Mutating a nanobody against an S24 family peptidase

The target is an S24 family peptidase from Faecalicoccus pleomorphus: MKRIRTPELNIKLGEKPTDYFMLPKALCDENKTYFAFTASGDGMALENIRSGDIVIFEETDKIENGDIGCFRFKDNQMACKKYFYDEENKLHILEFCDLKQKPIIVKEKEKFQVLGKLAFVFNRKN

The starting nanobody, numbered sequentially along its chain: DVQLQESGGGLVQAGGSLRLSCAASGSFDDVALAGWWRQAPGKEREFVARITAFGNILLADSVKGRFTISIDSAENTLALQMNRLKPEDTAVYYCFARYYDDYWGQGTQVTVSS

Computed backbone of the complex, before any changes:
């Protein structure tokens, strides 16, 4: 089993972990690192991610259209959303996967960073 | 604009140890990623070790068990402890930090003699 950090919004490099999720080593690439969140709310329900699910991200700066990722942007805001890059308007579009909420728009010239890409979802009931 | 400055390089005998340090004008508490790459003459720059904002450490296979990466938040320095050095570790070692943009240090020479 590999211990996966479940960070809060207080990101500090080298801090000791406060919580962990245990991931089977058979699912892990030894040349990658991961982090996890417990999903809250219904913002990702259209991707079959429900409140209480454990969502595991691979730490990478690589993201493609349609991927779910975690991002840091503007004034150190963080969001885990579906990603789309609008080539015509030079926009990073972070979409909620529900029928309610408007996307977060980040201009290419604004601060924007990919922190990770979705690797696994574990439903809490299973 | 962030500036990175390496120190601690030098000449050491095989089997010896060396500790590299990197000072930054920005806080290492604010990086998405910080680490060390190295470049031997005639070769491409290669990954050595890095630590992420989430505290996750990755080491290259060639240095696992011999090198340790750490951050001293009080001194705001990134360190690479290099033990059981081999002639193959001879290279210029570069400090790297990713905030929103990427920054590289000037490099420090490490030479391991047999």
């Amino acid at each position: 089993m590999k211990r996966i950090r479940t960070p809060e919004l207080n990101i500090k490099l080298g801090e000791k972990p406060t919580d962990y999720f245990m991931l089977p080593k058979a699912l892990c690439d030894e040349n990658k690192t991961y982090f996890a969140f417990t999903a809250s709310g219904d913002g990702m329900a259209l991707e079959n991610i429900r409140s209480g699910d454990i969502v595991i991200f691979e730490e990478t700066d690589k993201i493609e259209n349609g991927d779910i990722g975690c991002f840091r942007f503007k004034d150190n805001q963080m969001a885990c959303k579906k990603y789309f890059y609008d080539e015509e308007n030079k926009l990073h579009i972070l979409e909620f996967c529900d029928l309610k909420q408007k996307p977060i728009i980040v201009k290419e010239k604004e601060k924007f960073q990919v922190l990770g890409k979705l690797a696994f979802v574990f439903n809490r009931k299973n | 604009d962030v500036q990175l400055q390496e120190s601690g390089g030098g000449l050491v005998q095989a089997g010896g140890s060396l500790r590299l340090s990197c000072a930054a004008s920005g806080s290492f508490d604010d990086v998405a990623l910080a680490g060390w790459w190295r470049q031997a003459p005639g070769k491409e720059r290669e990954f050595v070790a890095r630590i992420t904002a989430f505290g996750n450490i990755l080491l290259a296979d060639s240095v696992k068990g011999r090198f340790t990466i750490s951050i001293d938040s009080a001194e705001n320095t990134l360190a690479l402890q290099m033990n059981r050095l081999k002639p193959e570790d001879t290279a210029v070692y570069y400090c790297f930090a990713r905030y929103y943009d990427d920054y590289w240090g000037q490099g420090t020479q490490v030479t391991v003699s047999s």

All structures and effects here are predictions, and none rests on a binding measurement.

Step 1 makes F54Y+L58F in the nanobody, which is expected to be a much weaker binder than the start. F54 in CDR2 originally sits against target P7, I11, F35 and L115, and L58 against target N31. The variant has no reliable placement, so crowding by either larger side chain is only a possibility.

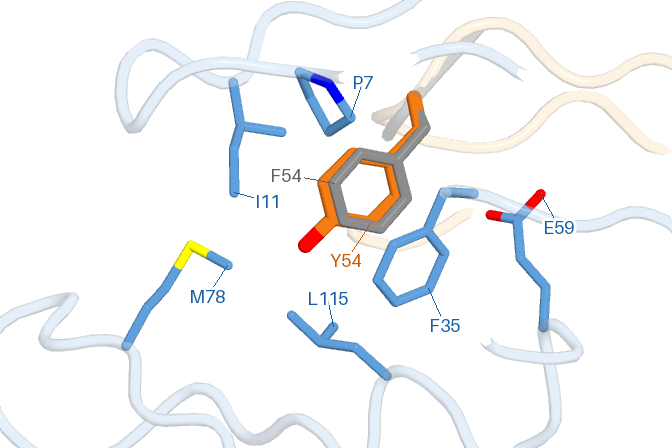
F54Y overlaid on the earlier pose near target P7, I11, F35 and L115, with the old side chain gray, the new one orange and target residues blue. In every panel, a dashed line is a polar contact in that particular model; the text counts only contacts that most of the models share.

In step 2, L33E+L58K is expected to give a weaker binder than the start. L33 in CDR1 has no consistent target contact, while L58 leans on target N31. Both hydrophobic side chains become charged, but the resulting pose is too uncertain to show which matters.

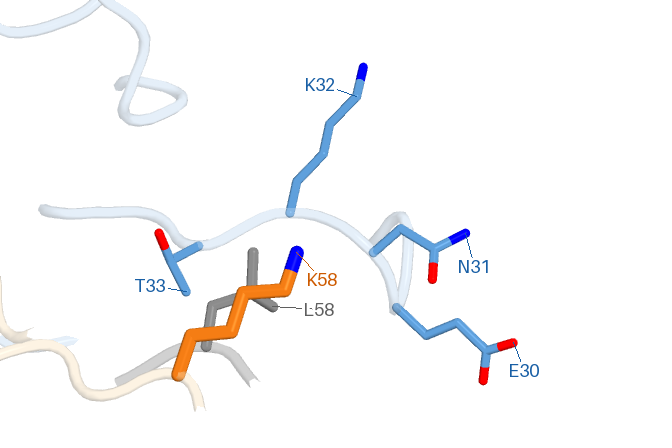
L58K beside target E30, N31, K32 and T33.

Step 3 tries T52S+Y99G, and a stronger binder is expected. In CDR2, S52 keeps the hydrogen bond to target E59 but gives up threonine's packing. In CDR3, G99 keeps the backbone hydrogen bond to target Q113, which needs no side chain. Binder F28 and A53 gain packing on target L13 and I11, respectively, and binder Y100 gains a hydrogen bond to target N76. Smaller residues may let the loops settle closer. Both mutations carry forward in the best design so far.

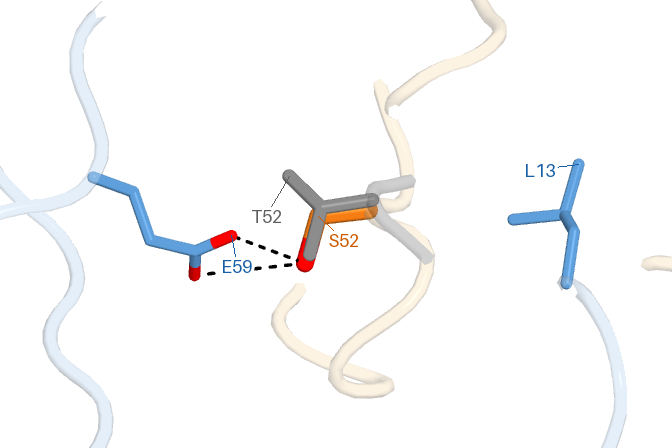
T52S with target L13 and E59.

With S52K+R98Y, step 4 is expected to produce a far weaker binder than the best design so far. The mutations remove the serine that hydrogen bonds to target E59 and the CDR3 arginine that forms a salt bridge with target D61. No dependable pose emerges, and either loss could be responsible.

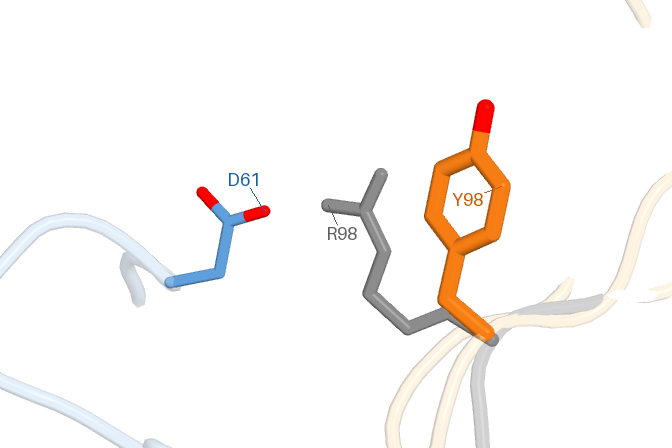
R98Y superimposed on the earlier pose, near target D61.

Step 5, A32L+F54V, is also expected to be a much weaker binder. A32 in CDR1 only grazes target R72, Q113 and L115, whereas F54 covers the largely hydrophobic patch around target I11 and F35. Leucine may be too large and valine may fill the patch poorly, but the model cannot place this variant with confidence.

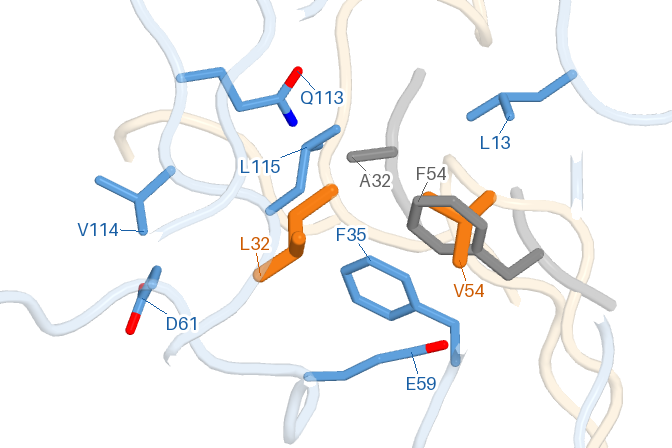
A32L and F54V near target F35, E59, Q113 and L115.

Step 6 introduces A32T+N56V, and the expectation is a far weaker binder. T32 gains a hydrogen bond to target Q113, and binder Y100 gains one to target R72. However, valine in CDR2 cannot reproduce the hydrogen bonds from N56 to target E59 and the Y34 backbone, and keeps only packing on target T33. Binder L58 also leaves target N31. These losses seem to outweigh the gains.

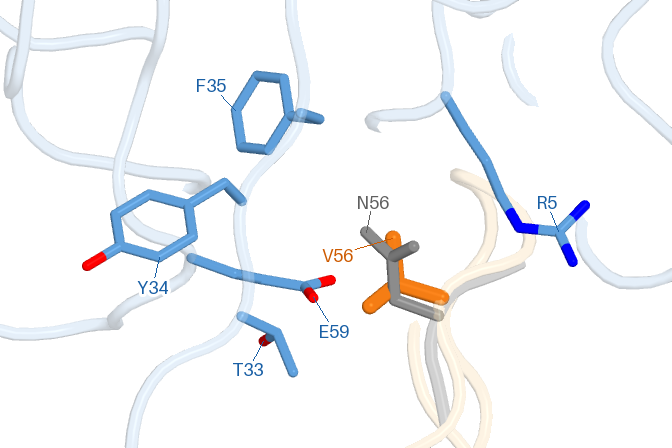
N56V beside target T33, Y34 and E59.

G55S+Y100F, in step 7, is expected to be about as strong a binder as the best design so far and is not kept. In CDR2, S55 trades glycine's backbone hydrogen bond to target R5 for one to the target E15 backbone, plus packing on target P17. Binder A53 picks up the R5 bond. F100 loses the hydrogen bond to target N76 but still rests on target R72, F73, K111, F112 and Q113, suggesting that the ring matters more than its hydroxyl.

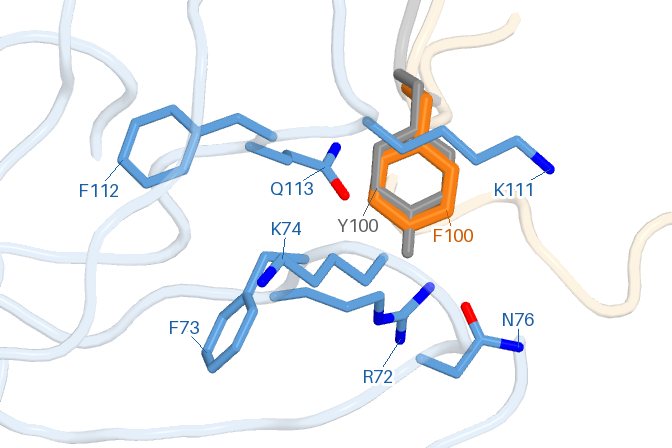
Y100F among target R72, F73, N76, K111, F112 and Q113.

Step 8 combines F54S+Y100L, and a much weaker binder is expected. Two rings disappear together, one from the patch around target F35 and one from the surface around target R72 and F112. The new pose is unreliable, and the two effects cannot be separated.

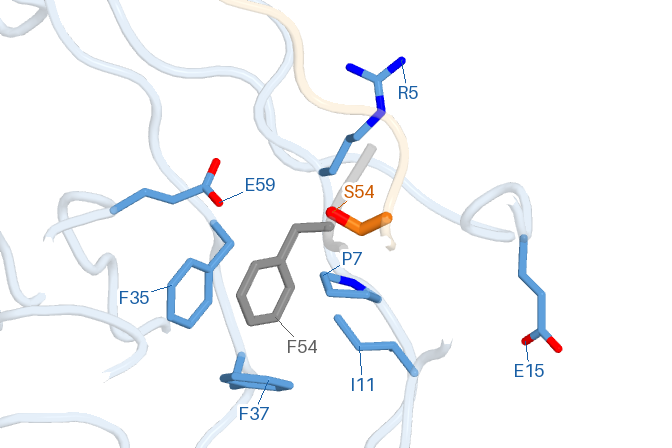
F54S laid onto the earlier pose, near target P7, I11 and F35.

In step 9, R50L+G99F is expected to make a far weaker binder. Leucine cannot supply the hydrogen bond from R50 in CDR2 to target T33. Phenylalanine restores bulk where G99 holds target Q113 through its backbone. With no convincing pose, the cause stays open, though the starting design does accommodate a ring at position 99.

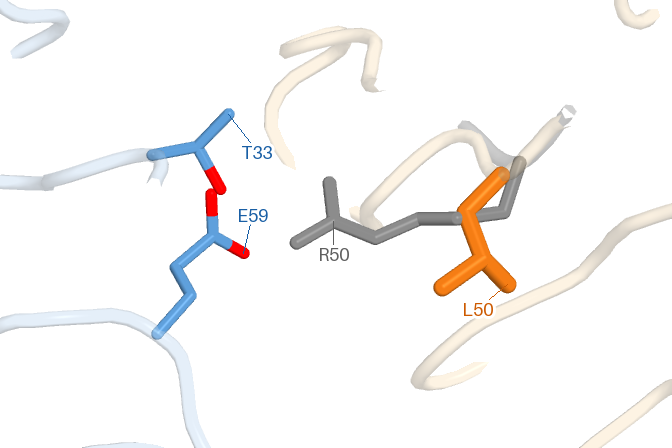
R50L overlaid on the earlier pose, with target T33 and E59.

Step 10 tests S52Y+Y100Q, expected to be a much weaker binder. A large ring replaces the small hydrogen bond donor beside target E59, and a flexible amide replaces the ring against target R72 and F112. Crowding and lost packing are both plausible, but the placement is too doubtful to confirm either.

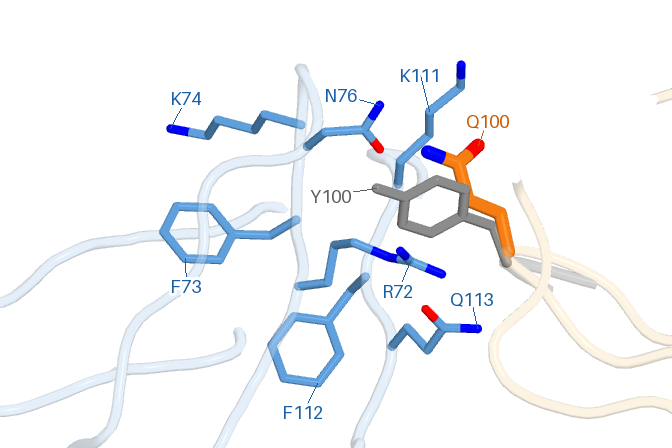
Y100Q superimposed on the earlier pose, near target R72, N76 and F112.

V31D+I51L in step 11 is expected to be neither a stronger nor a weaker binder, and is set aside. In CDR1, V31 packs against target L13, whereas D31 only brushes target L13, R72 and Q113. Binder position 51 in CDR2 remains marginal. Binder R50 gains a salt bridge with target E59 and framework I71 meets target G14, while binder Y100 loses its bond to target N76. The changes may roughly cancel.

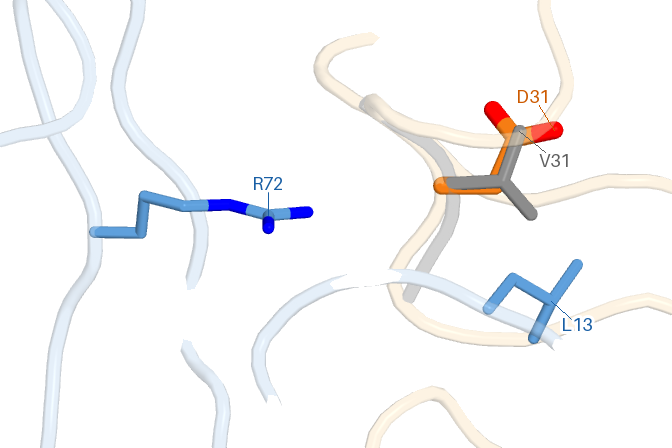
V31D with target L13 and R72.

Step 12 makes S52D+I57L, for which a far weaker binder is expected. I57 in CDR2 has only a light contact with target T33. Aspartate at 52 would put a negative charge where serine bonds to acidic target E59. Repulsion is a reasonable inference, although no trustworthy pose supports it.

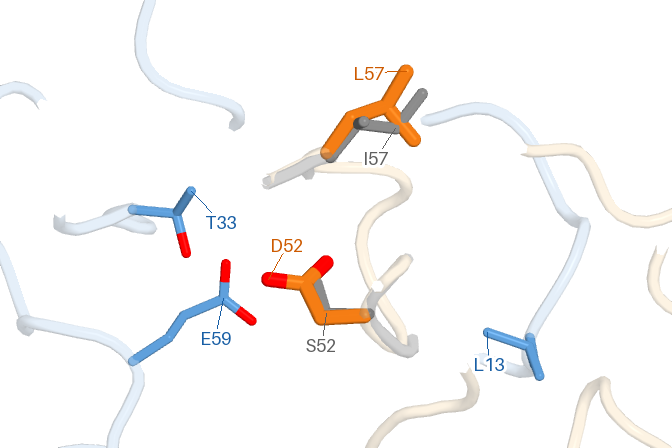
S52D and I57L laid onto the earlier pose, near target L13, T33 and E59.

Step 13, D29S+N56S, is expected to be a weaker binder. In CDR1, D29 packs against target K12, but S29 hardly reaches it. S56 retains packing on target T33 and the hydrogen bond to target E59, while losing the packing on E59 and the bond to the target Y34 backbone. Keeping one polar link may explain why the drop is smaller than in step 6, though the accompanying mutations differ.

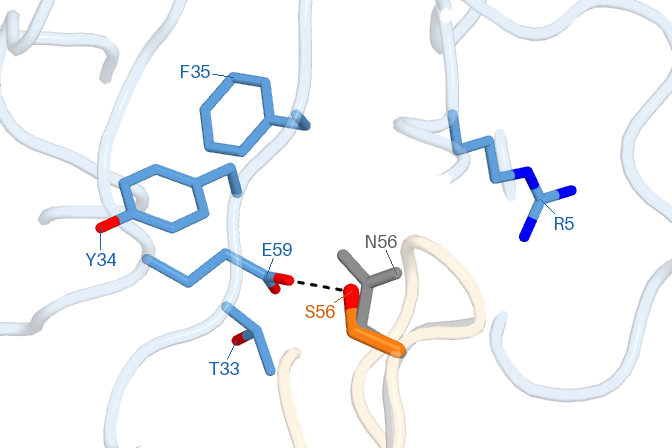
N56S beside target T33, Y34 and E59.

In step 14, L33R+F54S is expected to yield a stronger binder. Where L33 had no regular partner, R33 forms a salt bridge with target D61 and a hydrogen bond to the target L115 backbone. S54 gives up most of the ring's packing, keeps target P7 and bonds to the target N10 backbone. Binder A53 also bonds to N10, binder N56 reaches P7, and binder R50 pairs with target E59. F54S was part of step 8 too, so the loss there may reflect Y100L or the absence of R33. Both mutations join the best design so far.

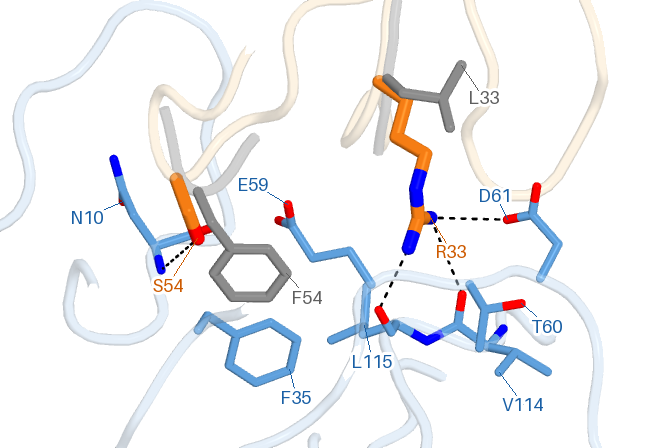
L33R and F54S with target N10, F35, D61 and L115.

Step 15 applies R33G+Y100F to that design, and it is expected to be a much weaker binder. Glycine removes the side chain that reaches target D61 and L115, and phenylalanine removes the hydroxyl that bonds to target N76. The variant has no well-defined pose. Because Y100F was tolerated in step 7, R33G is the likelier cause, although the background has changed.

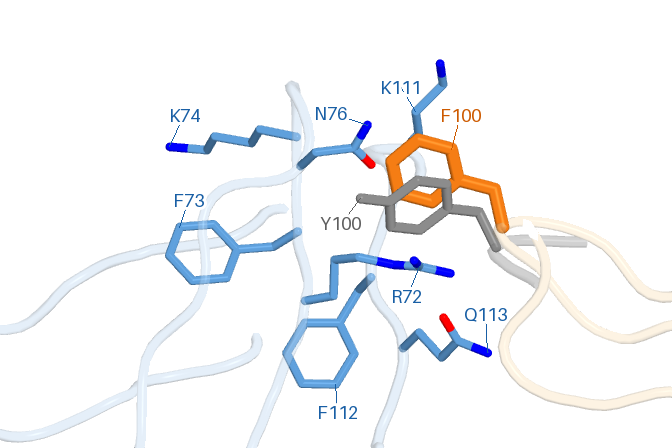
Y100F overlaid on the earlier pose, near target R72, N76 and F112.

With F28L+R98K, step 16 is expected to give a stronger binder. CDR1 position 28 has no lasting target contact before or after. K98 preserves arginine's packing and salt bridge with target D61 and its backbone hydrogen bond to target Q113. Binder R33 loses its salt bridge to D61, and binder I71 its packing on target G14. The contacts do not explain the improvement. Both mutations are kept.

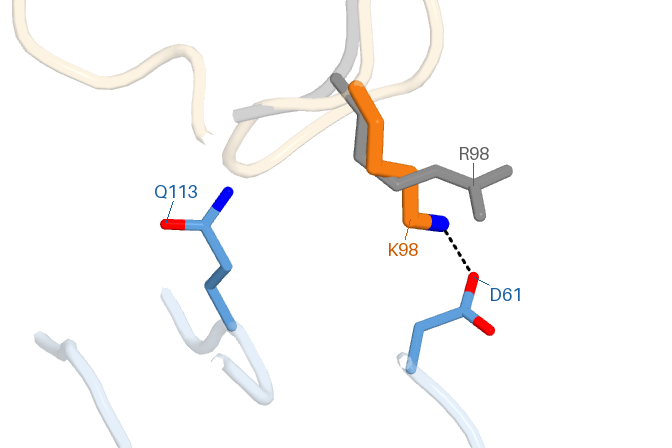
R98K with target D61 and Q113.

Step 17 tries I51R+Y100T, expected to be a far weaker binder than the best design so far. I51 scarcely meets target L13, but arginine there might disturb the loop's own packing. Threonine is probably too small to cover target R72, K111, F112 and Q113 as Y100 does. The uncertain pose leaves both explanations open.

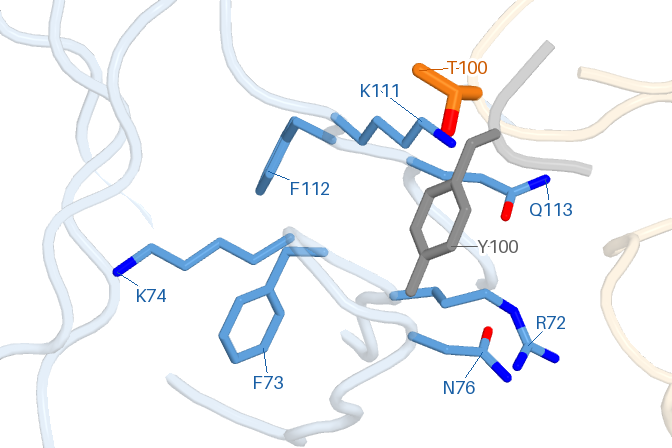
Y100T near target R72, K111, F112 and Q113.

The best design overall comes from step 16 and carries F28L+L33R+T52S+F54S+R98K+Y99G. It has a confidently modelled interface and is expected to be a much stronger binder than the start.

Its sequence is: DVQLQESGGGLVQAGGSLRLSCAASGSLDDVARAGWWRQAPGKEREFVARISASGNILLADSVKGRFTISIDSAENTLALQMNRLKPEDTAVYYCFAKGYDDYWGQGTQVTVSS

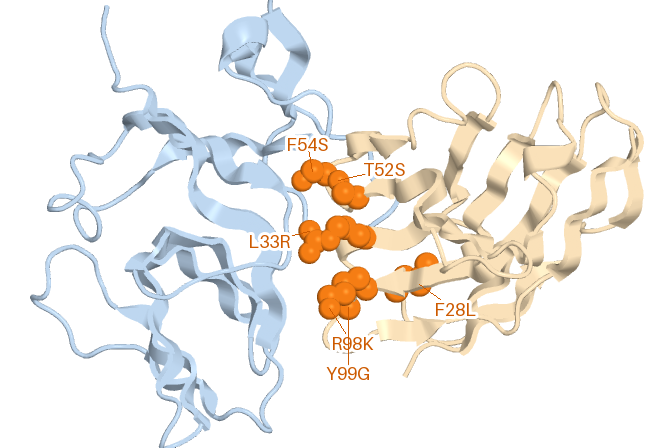
The whole final complex, with the target pale blue, the binder pale orange and side chains that differ from the start as orange spheres.

For this target, the predictions favor polar partners around its acidic residues. Target E59 takes binder R50, a small hydroxyl at binder 52, and binder N56, whose amide also reaches the target Y34 backbone. Target D61 suits a positive side chain at binder 98, and arginine at binder 33 can bond to the backbone of target V114 and L115.

They also favor an aromatic ring at binder 100, against target R72, K111, F112 and Q113. Glycine suffices at binder 99, where the backbone holds target Q113. Binder 54 can either cover the target's hydrophobic patch with phenylalanine or, alongside R33, bond to target N10 with serine.

The changes to avoid are bulky or charged residues at binder 52, nonaromatic residues at 100, and loss of N56 or the positive charges at 33, 50 and 98. Since every mutation is tested in a pair, these preferences remain inferences.